The binder covers a long stretch of the surface of TonB, a protein from Flavobacterium. At one end, short helices and loops offer polar groups and exposed backbone. In the middle lies a hydrophobic patch, and at the other end is the face of a β-sheet, edged with positive charges.

The target sequence is: MIKKMLFVLALILKANISWSQEITVTKEEVIKEEIVPFPVLEDVPVFPGCEEEARNKKLTCFQEKLSEHISKNFNYPKEARKKKIQGRVSVIFVINAEGKIEIISTKVPEGCELLETEAIRIISLLPKMEPGKFRGETVSTKYLQPIIFNLK

The starting design, a 71-residue minibinder that lays its second helix along this surface, is: SDEIVAGMNPEELAAYLKKLKKPYNATQRPLKALRKALKDAGDDDAAEEVQRAILYVFQTYHEFLMKHDPN

The predicted pose of the binder on its target:
Amino acid sequence: MIKKMLFVLALILKANISWSQEITVTKEEVIKEEIVPFPVLEDVPVFPGCEEEARNKKLTCFQEKLSEHISKNFNYPKEARKKKIQGRVSVIFVINAEGKIEIISTKVPEGCELLETEAIRIISLLPKMEPGKFRGETVSTKYLQPIIFNLK
Amino acid sequence: SDEIVAGMNPEELAAYLKKLKKPYNATQRPLKALRKALKDAGDDDAAEEVQRAILYVFQTYHEFLMKHDPN
Repeated sequence: MIKKMLFVLALILKANISWSQEITVTKEEVIKEEIVPFPVLEDVPVFPGCEEEARNKKLTCFQEKLSEHISKNFNYPKEARKKKIQGRVSVIFVINAEGKIEIISTKVPEGCELLETEAIRIISLLPKMEPGKFRGETVSTKYLQPIIFNLK
Repeated sequence: SDEIVAGMNPEELAAYLKKLKKPYNATQRPLKALRKALKDAGDDDAAEEVQRAILYVFQTYHEFLMKHDPN
């Protein structure tokens, strides 16, 4: 009698632990899957230098600062220039809920792999930002940035 | 959509993608003109909302290219 009750209690405790772990994993998976597209955010990430902008100018400021960052850090790879390699490298990065930048995907045209390293380097130099918000919650957001490599 | 693209061979896809650039630009130009007019009128709230629409179309177009364009 007592051994069966202890065994049943142990099973209930194991089930509760498993439930708690599954809830934790589910919350992490939901947070992961709630990467909100940048244009639908209520509050966009704040690029350093945009903190003093009015809310109704923060998106414009973000895009201007991102454009300035790319232009300022842009170095055409010397080997790619010699070979006259041109193209568009598209980078998808996440600004996570801590405001950190994470590159999650790149697309480079065939034969343009020399351009990919430079595009990754430019995006990797992005500063930490204030994270975006959606419906009052701090969220991760993704942003697709094409980087154009043209000669002349 | 993905259904239309899935029915194309690589040459049909390349031709389709090349043809998308003109309609994309034709969508962007009036939105940018509208944003400018709203900014000039001092309606920064409306101008910023139009900027979100510009960004949405830009992200959608380039995500489509990234997924389907070999270039």

Nothing here is measured in an assay: both structures and outcomes are computed. Each round edits the parent sequence, meaning the best design so far.

Problem 1. Binder Ala33, in the first helix, has no lasting contact with the target. What does A33G do?

Solution. The edit is predicted to be tolerated, and the parent sequence stays. Gly33 makes no contact either. Glycine tends to loosen helices, but no cost shows here.

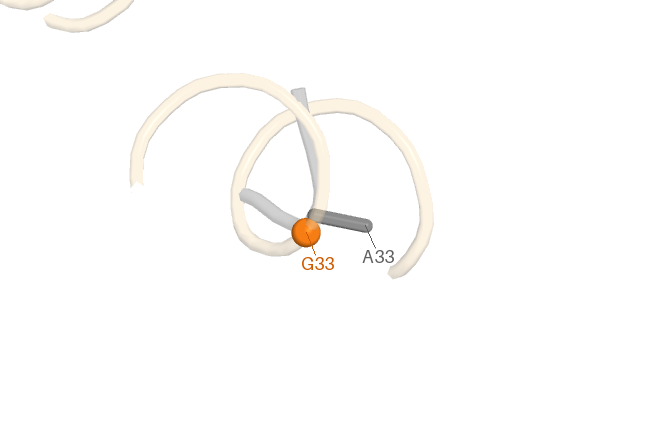
A33G, with no target residue near enough to draw; close-ups show old side chains in gray, new ones in orange and target residues in blue. Only one of the repeated predictions is pictured each time, with dashes for its possible hydrogen bonds; the discussion ignores those that don't recur across predictions.

Problem 2. Binder Met66, late in the second helix, rests on the target's sheet among Ser90, Ile92, Ser105, Thr106, Lys107 and Leu144. Its backbone hydrogen-bonds to Lys107. How does M66F fare?

Solution. It is predicted to boost binding and enters the parent sequence. Phe66 keeps the same neighbours and the backbone bond, so its flat, rigid ring probably fits the site better than flexible methionine. Elsewhere, binder Leu55 replaces Arg52 against target Leu59, and binder Gln59 meets target Pro39.

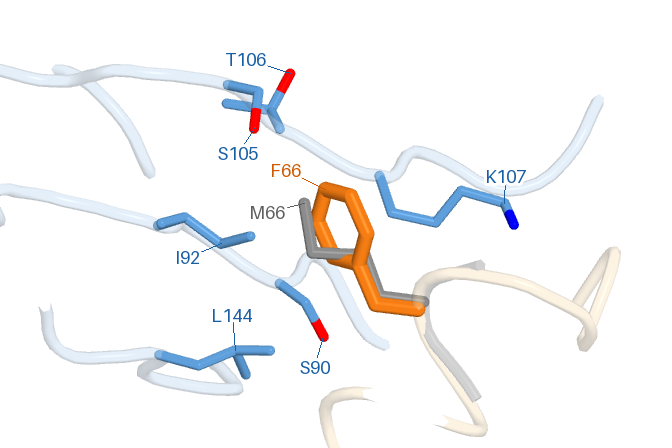
M66F among target Ser90, Ile92, Ser105, Thr106, Lys107 and Leu144.

Problem 3. Binder Arg35, in the first helix, hydrogen-bonds to target Thr60, while the terminal Asn71 grazes target Arg88 and Pro109. What follows from R35Y and N71V?

Solution. Predicted binding is weaker. Tyr35 only brushes Thr60, and Val71 remains peripheral. Binder Glu48 loses some bonds to the target backbone, and binder Lys39 nears the like charge of target Lys57. A disturbed polar network may be responsible, though neither edit is isolated.

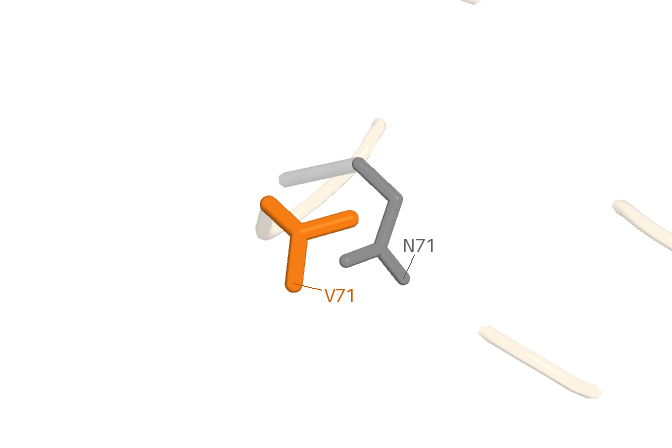
N71V, with no target residue close enough to draw.

Problem 4. Binder Asp44, in the second helix, forms a salt bridge with target Lys57, and Phe66 covers the sheet site. What happens with D44Y and F66T?

Solution. The pair is predicted to be very damaging. Tyr44 touches Lys57 without pairing charges, Thr66 retains only target Ile92, and binder Asp69 loses its salt bridge to target Arg88. Lost charge pairing and a small side chain on the sheet could both contribute.

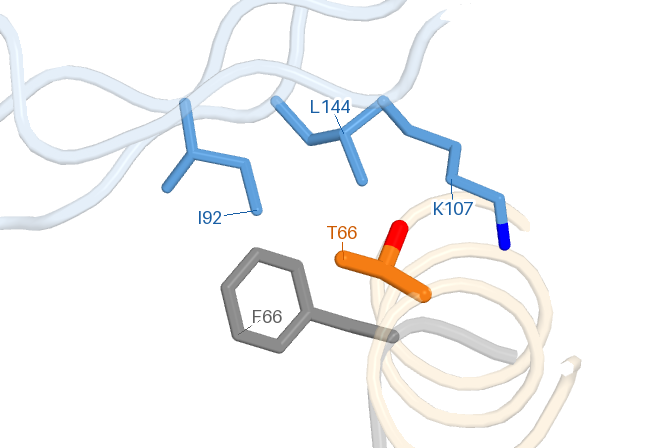
F66T beside target Ile92, Lys107 and Leu144.

Problem 5. In the second helix, binder Glu48 hydrogen-bonds to the backbone of target Lys58, Leu59 and Thr60. Binder Gln51 lies against Leu59 and bonds to target Gln63. What do E48T and Q51S do?

Solution. They are expected to hurt. Thr48 bonds to the backbone of target Asn56 instead, Ser51 scarcely reaches Leu59, and binder Arg35 and Leu55 lose their contacts with Thr60 and Leu59, respectively. Thinner coverage around Leu59 is a plausible cause, but the edits' shares are unknown.

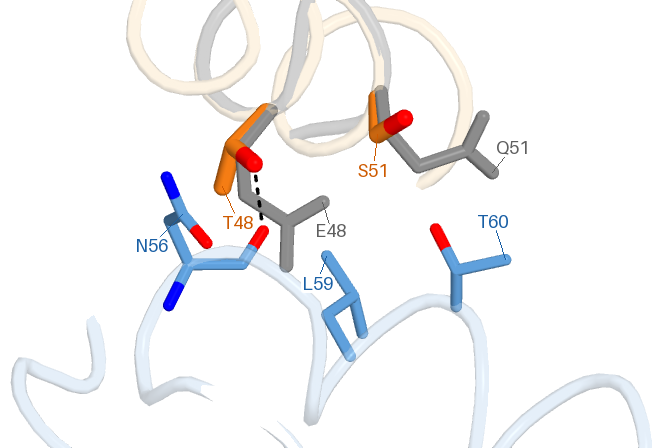
E48T and Q51S with target Asn56, Leu59 and Thr60.

Problem 6. Binder Glu63 leans on target Leu144, a helical turn before Phe66 meets the sheet. How do E63Q and F66L affect the design?

Solution. It is expected to be a much weaker binder. Gln63 makes only glancing contact, and Leu66 keeps just target Ile92 and Lys107. The binder shifts, parting its His62 from target Pro146 and its Asp69 from target Arg88. Leucine may lack the breadth for this site, although E63Q could also matter.

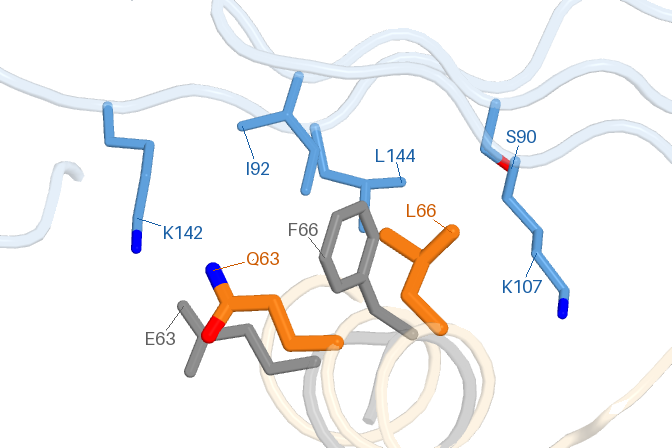
F66L and E63Q with target Ser90, Ile92, Lys107, Lys142 and Leu144.

Problem 7. Binder Gln51 hydrogen-bonds to target Gln63, and its neighbour Arg52 to the backbone of target Pro39 and Leu41. What comes of Q51I and R52V?

Solution. They are predicted to diminish binding sharply. Ile51 and Val52 still touch target Leu59 and Pro39, respectively, but the hydrogen bonds vanish. These nonpolar, β-branched side chains probably leave polar target groups without partners, and they may suit the helix less well.

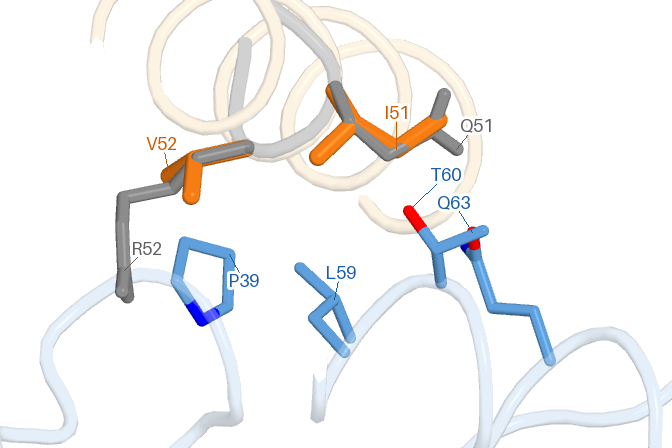
R52V and Q51I near target Pro39, Leu59, Thr60 and Gln63.

Problem 8. Binder Ala33 still sits clear of the target. What does A33G do now that Phe66 is present?

Solution. Predicted binding is about the same, and the edit is not kept. Gly33 also stays outside the interface.

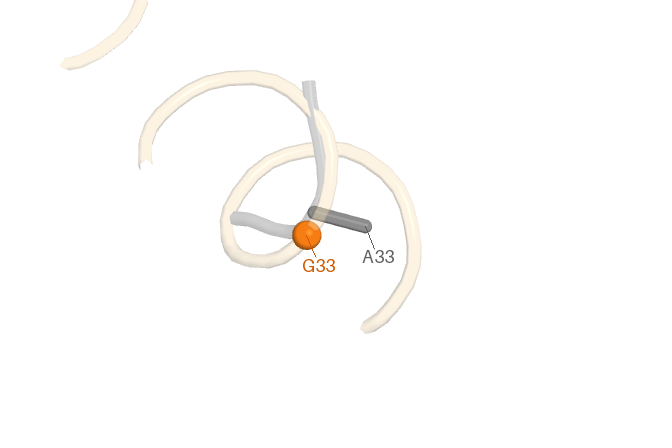
A33G, with no target residue within drawing distance.

Problem 9. Binder His62 lies against target Leu144 and Pro146, and Asn71 skims target Arg88 and Pro109. What is the effect of H62W with N71K?

Solution. The pair is predicted to be damaging. Trp62 keeps histidine's partners and adds Arg88, while Lys71 brushes target Lys107 and Pro109. The contacts do not explain the decline, though added positive charge near Lys107 might play a part.

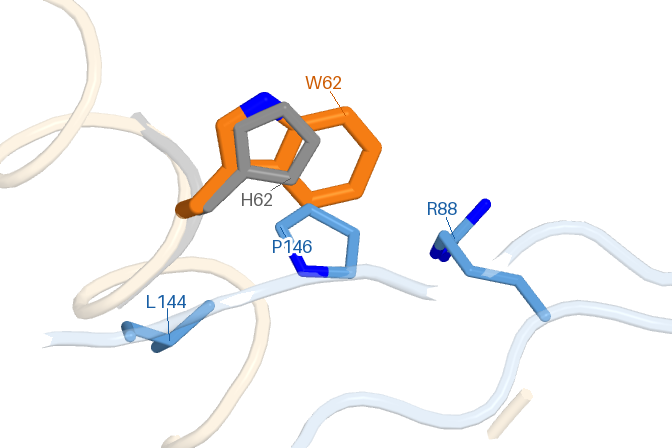
H62W against target Arg88, Leu144 and Pro146.

Problem 10. Binder Glu48 bonds to the target backbone from Lys58 to Thr60, and Phe66 sits on the sheet. How does a round with E48T and F66Y turn out?

Solution. Predicted binding is far weaker. Thr48 again turns to target Asn56. Tyr66 keeps most of the ring's packing and adds hydrogen bonds to target Ser105 and the Thr106 backbone. These may not repay the cost of taking a hydroxyl out of water, but the accompanying E48T leaves that uncertain.

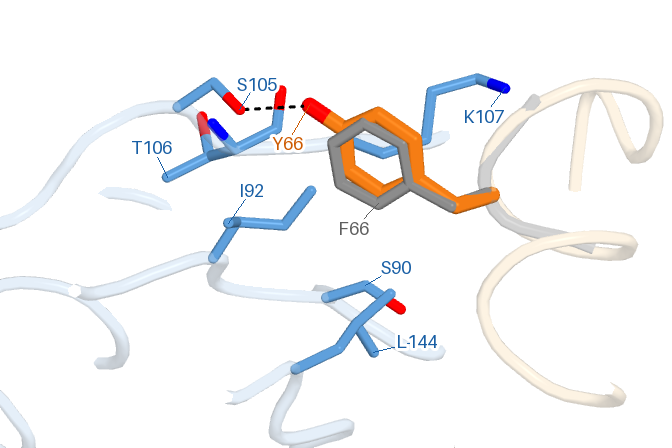
F66Y among target Ser90, Ile92, Ser105, Thr106, Lys107 and Leu144.

Problem 11. Binder Glu11 and Pro23 belong to the first helix, and neither has a stable target contact. What do E11A and P23A bring?

Solution. Together they are predicted to be advantageous, and both join Phe66 in the parent sequence. Neither alanine engages the target, so contacts offer no explanation. Alanine favors helices and may steady the binder's fold, but neither edit can be credited alone.

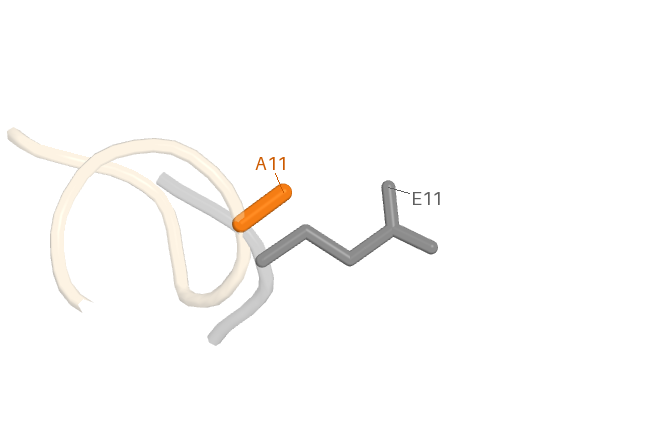
E11A, with no target residue near enough to show.

Problem 12. Binder Pro70, in the tail, lightly touches target Pro109 and Glu110. What does P70W do?

Solution. It is expected to hurt. The Trp70 backbone bonds to target Arg88, and binder Asn71 gains bonds to target Ser90 and Lys107. However, binder Asp69 loses its salt bridge to Arg88 and its backbone bond to Lys107, which suggests that the original tail arrangement is worth more.

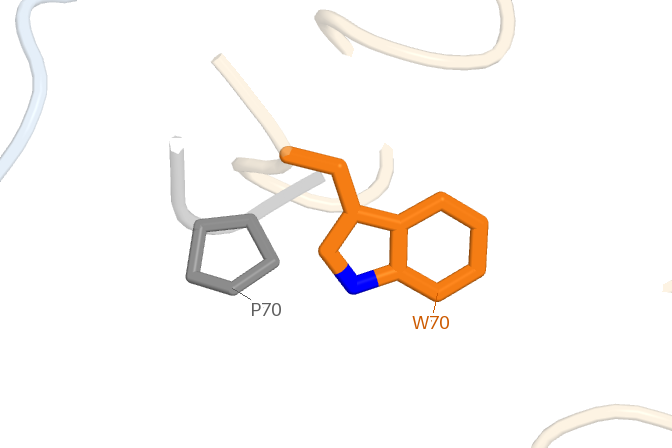
P70W, with no target residue in drawing range.

Problem 13. Binder Phe58 rests on target Pro146, and Phe66 on the site around target Ile92. What happens with F58K and F66L?

Solution. The design is expected to be a far weaker binder. Lys58 finds no lasting partner, and Leu66 gives up target Ser90, Ser105 and Thr106. Removing both rings probably leaves too little hydrophobic surface against the sheet.

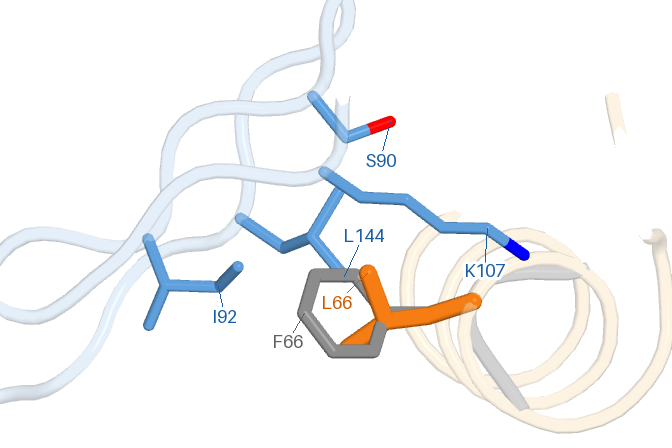
F66L with target Ser90, Ile92, Lys107 and Leu144.

Problem 14. Binder Leu34, in the first helix, has no regular partner on the target. How does L34E fare?

Solution. It is predicted to be tolerated but is not carried forward. Glu34 meets target Lys4, and binder Val57 meets target Trp19. These contacts lie outside the main site and seem to add little.

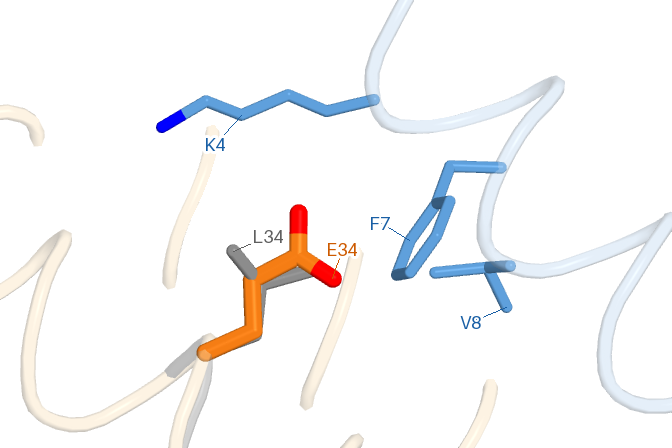
L34E near target Lys4, Phe7 and Val8.

Problem 15. Binder Glu48 nestles against target Asn56, Lys57 and Leu59 while bonding to the nearby backbone and the Thr60 side chain. What does E48D change?

Solution. Predicted binding hardly moves, and the parent sequence stays. Asp48 retains only contact with Asn56, so glutamate's hydrogen bonds appear dispensable. The negative charge, which aspartate keeps and threonine lacks, may matter more beside target Lys57 and Lys58.

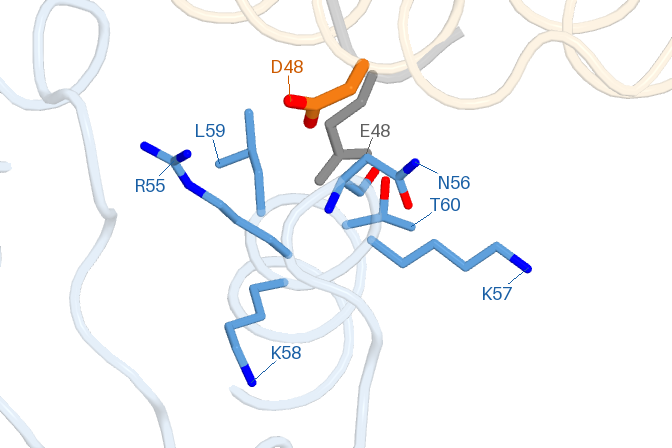
E48D beside target Arg55, Asn56, Lys57, Lys58, Leu59 and Thr60.

Problem 16. Binder Gln51 touches target Leu59 and bonds to Gln63, while Phe66 spans the sheet site. What results from Q51L and F66I?

Solution. They are predicted to diminish binding. The binder changes position, with Leu51 touching target Leu59, Thr60 and Gln63 without the hydrogen bond. Ile66 loses target Ser105, Thr106 and the bond to Lys107. Hydrophobic character alone seems insufficient at one or both positions.

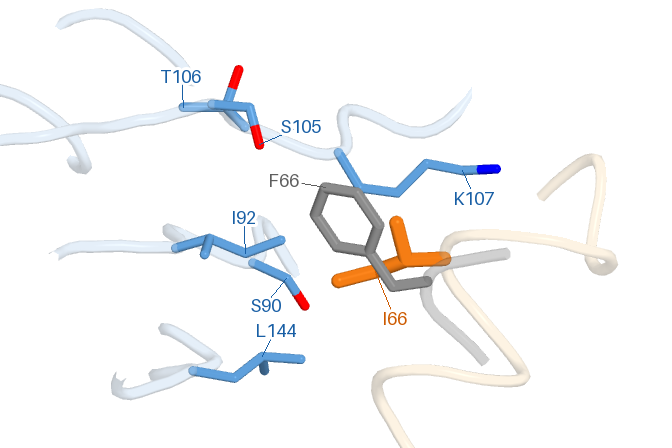
F66I with target Ser90, Ile92, Ser105, Thr106, Lys107 and Leu144.

Problem 17. Binder Ala33 remains off the interface. What does A33G do alongside Ala11 and Ala23?

Solution. Once more it is predicted to be tolerated and is left out. Gly33 has no target partner, consistent with a small role for this position.

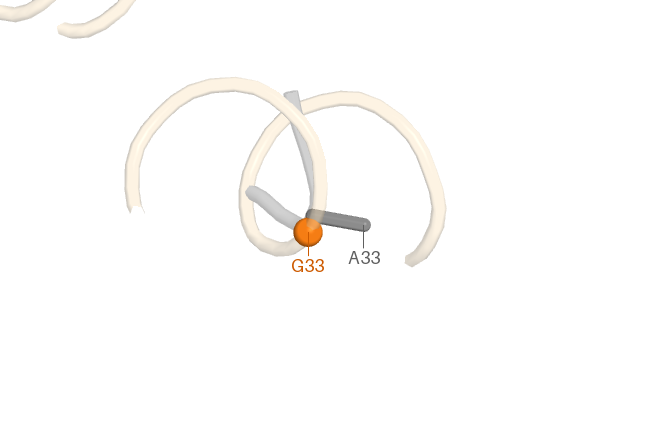
A33G, with no target residue close enough to appear.

Problem 18. Binder Ala6, in the opening loop, and Glu49, in the second helix, make no sustained target contact. What about A6K with E49R?

Solution. Predicted binding is essentially unchanged, and neither edit is kept. Lys6 and Arg49 also leave the target alone, which may be why their positive charge matters so little.

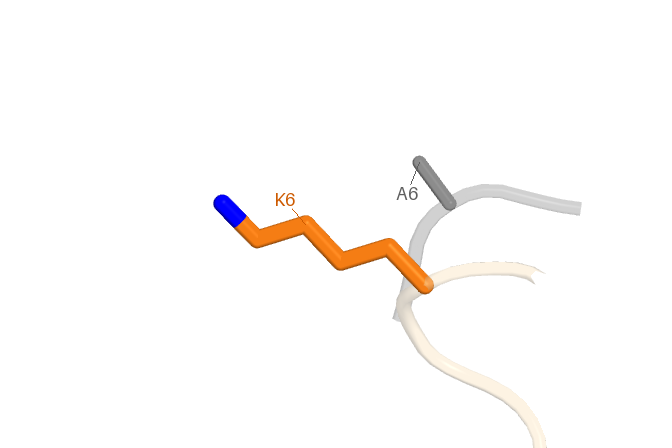
A6K, with no target residue nearby to draw.

Problem 19. Binder Leu38 and Lys39, late in the first helix, have no persistent target contacts. What do L38A and K39E do?

Solution. They are predicted to be neutral, so the parent sequence stands. Neither new residue engages the target. The binder shifts and its Glu48 loses bonds to the backbone of target Lys58 and Leu59, again suggesting that those bonds are not essential.

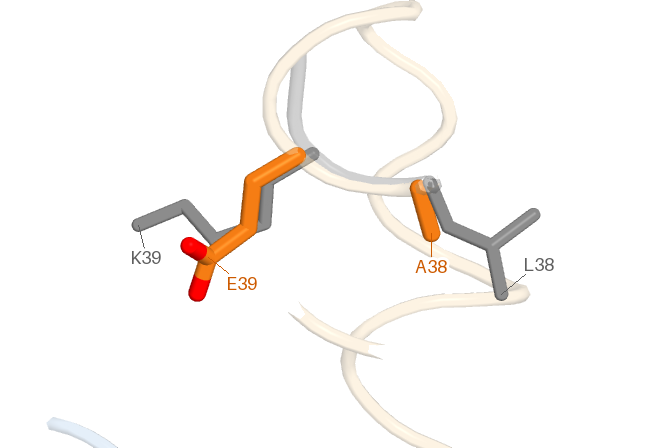
L38A and K39E, with no target residue close enough to show.

The best design overall carries E11A, P23A and M66F, and is expected to be a stronger binder than the start, with a confidently predicted interface: SDEIVAGMNPAELAAYLKKLKKAYNATQRPLKALRKALKDAGDDDAAEEVQRAILYVFQTYHEFLFKHDPN

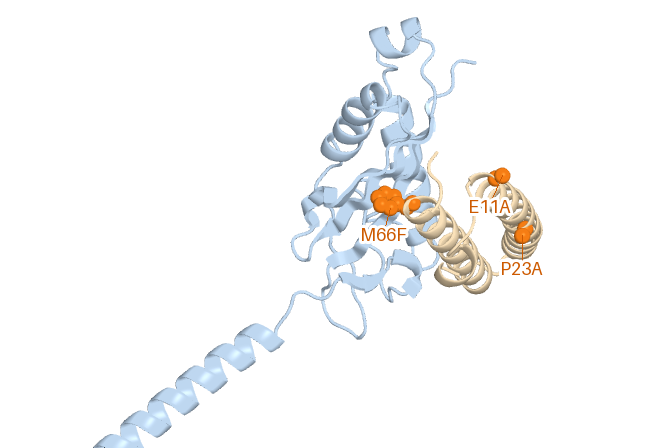
The final complex, with the target in pale blue, the binder in pale orange and the side chains changed by E11A, P23A and M66F as orange spheres.

Against this target, the predictions favor a helix that sets phenylalanine at binder position 66 on the sheet around target Ile92, Lys107 and Leu144. Phenylalanine outperforms methionine in a direct comparison. Designs with threonine, leucine, isoleucine or tyrosine there all fall behind, though each carries another edit. Along the same helix, binder Leu55, Tyr56, Phe58, Gln59 and His62 cover the largely hydrophobic surface formed by target Phe38, Pro39, Tyr143, Leu144 and Pro146.

At the polar end, paired edits point toward long hydrogen-bonding side chains at binder positions 35, 51 and 52, and acidic ones at 44 and 48, with either glutamate or aspartate serving at 48. In the tail, the predictions favor keeping binder Asp69 paired with target Arg88, and away from the interface they favor alanines at 11 and 23 together. They argue against stripping aromatic rings from the sheet, making 51 and 52 both nonpolar, or adding bulk to the tail at the expense of its salt bridge.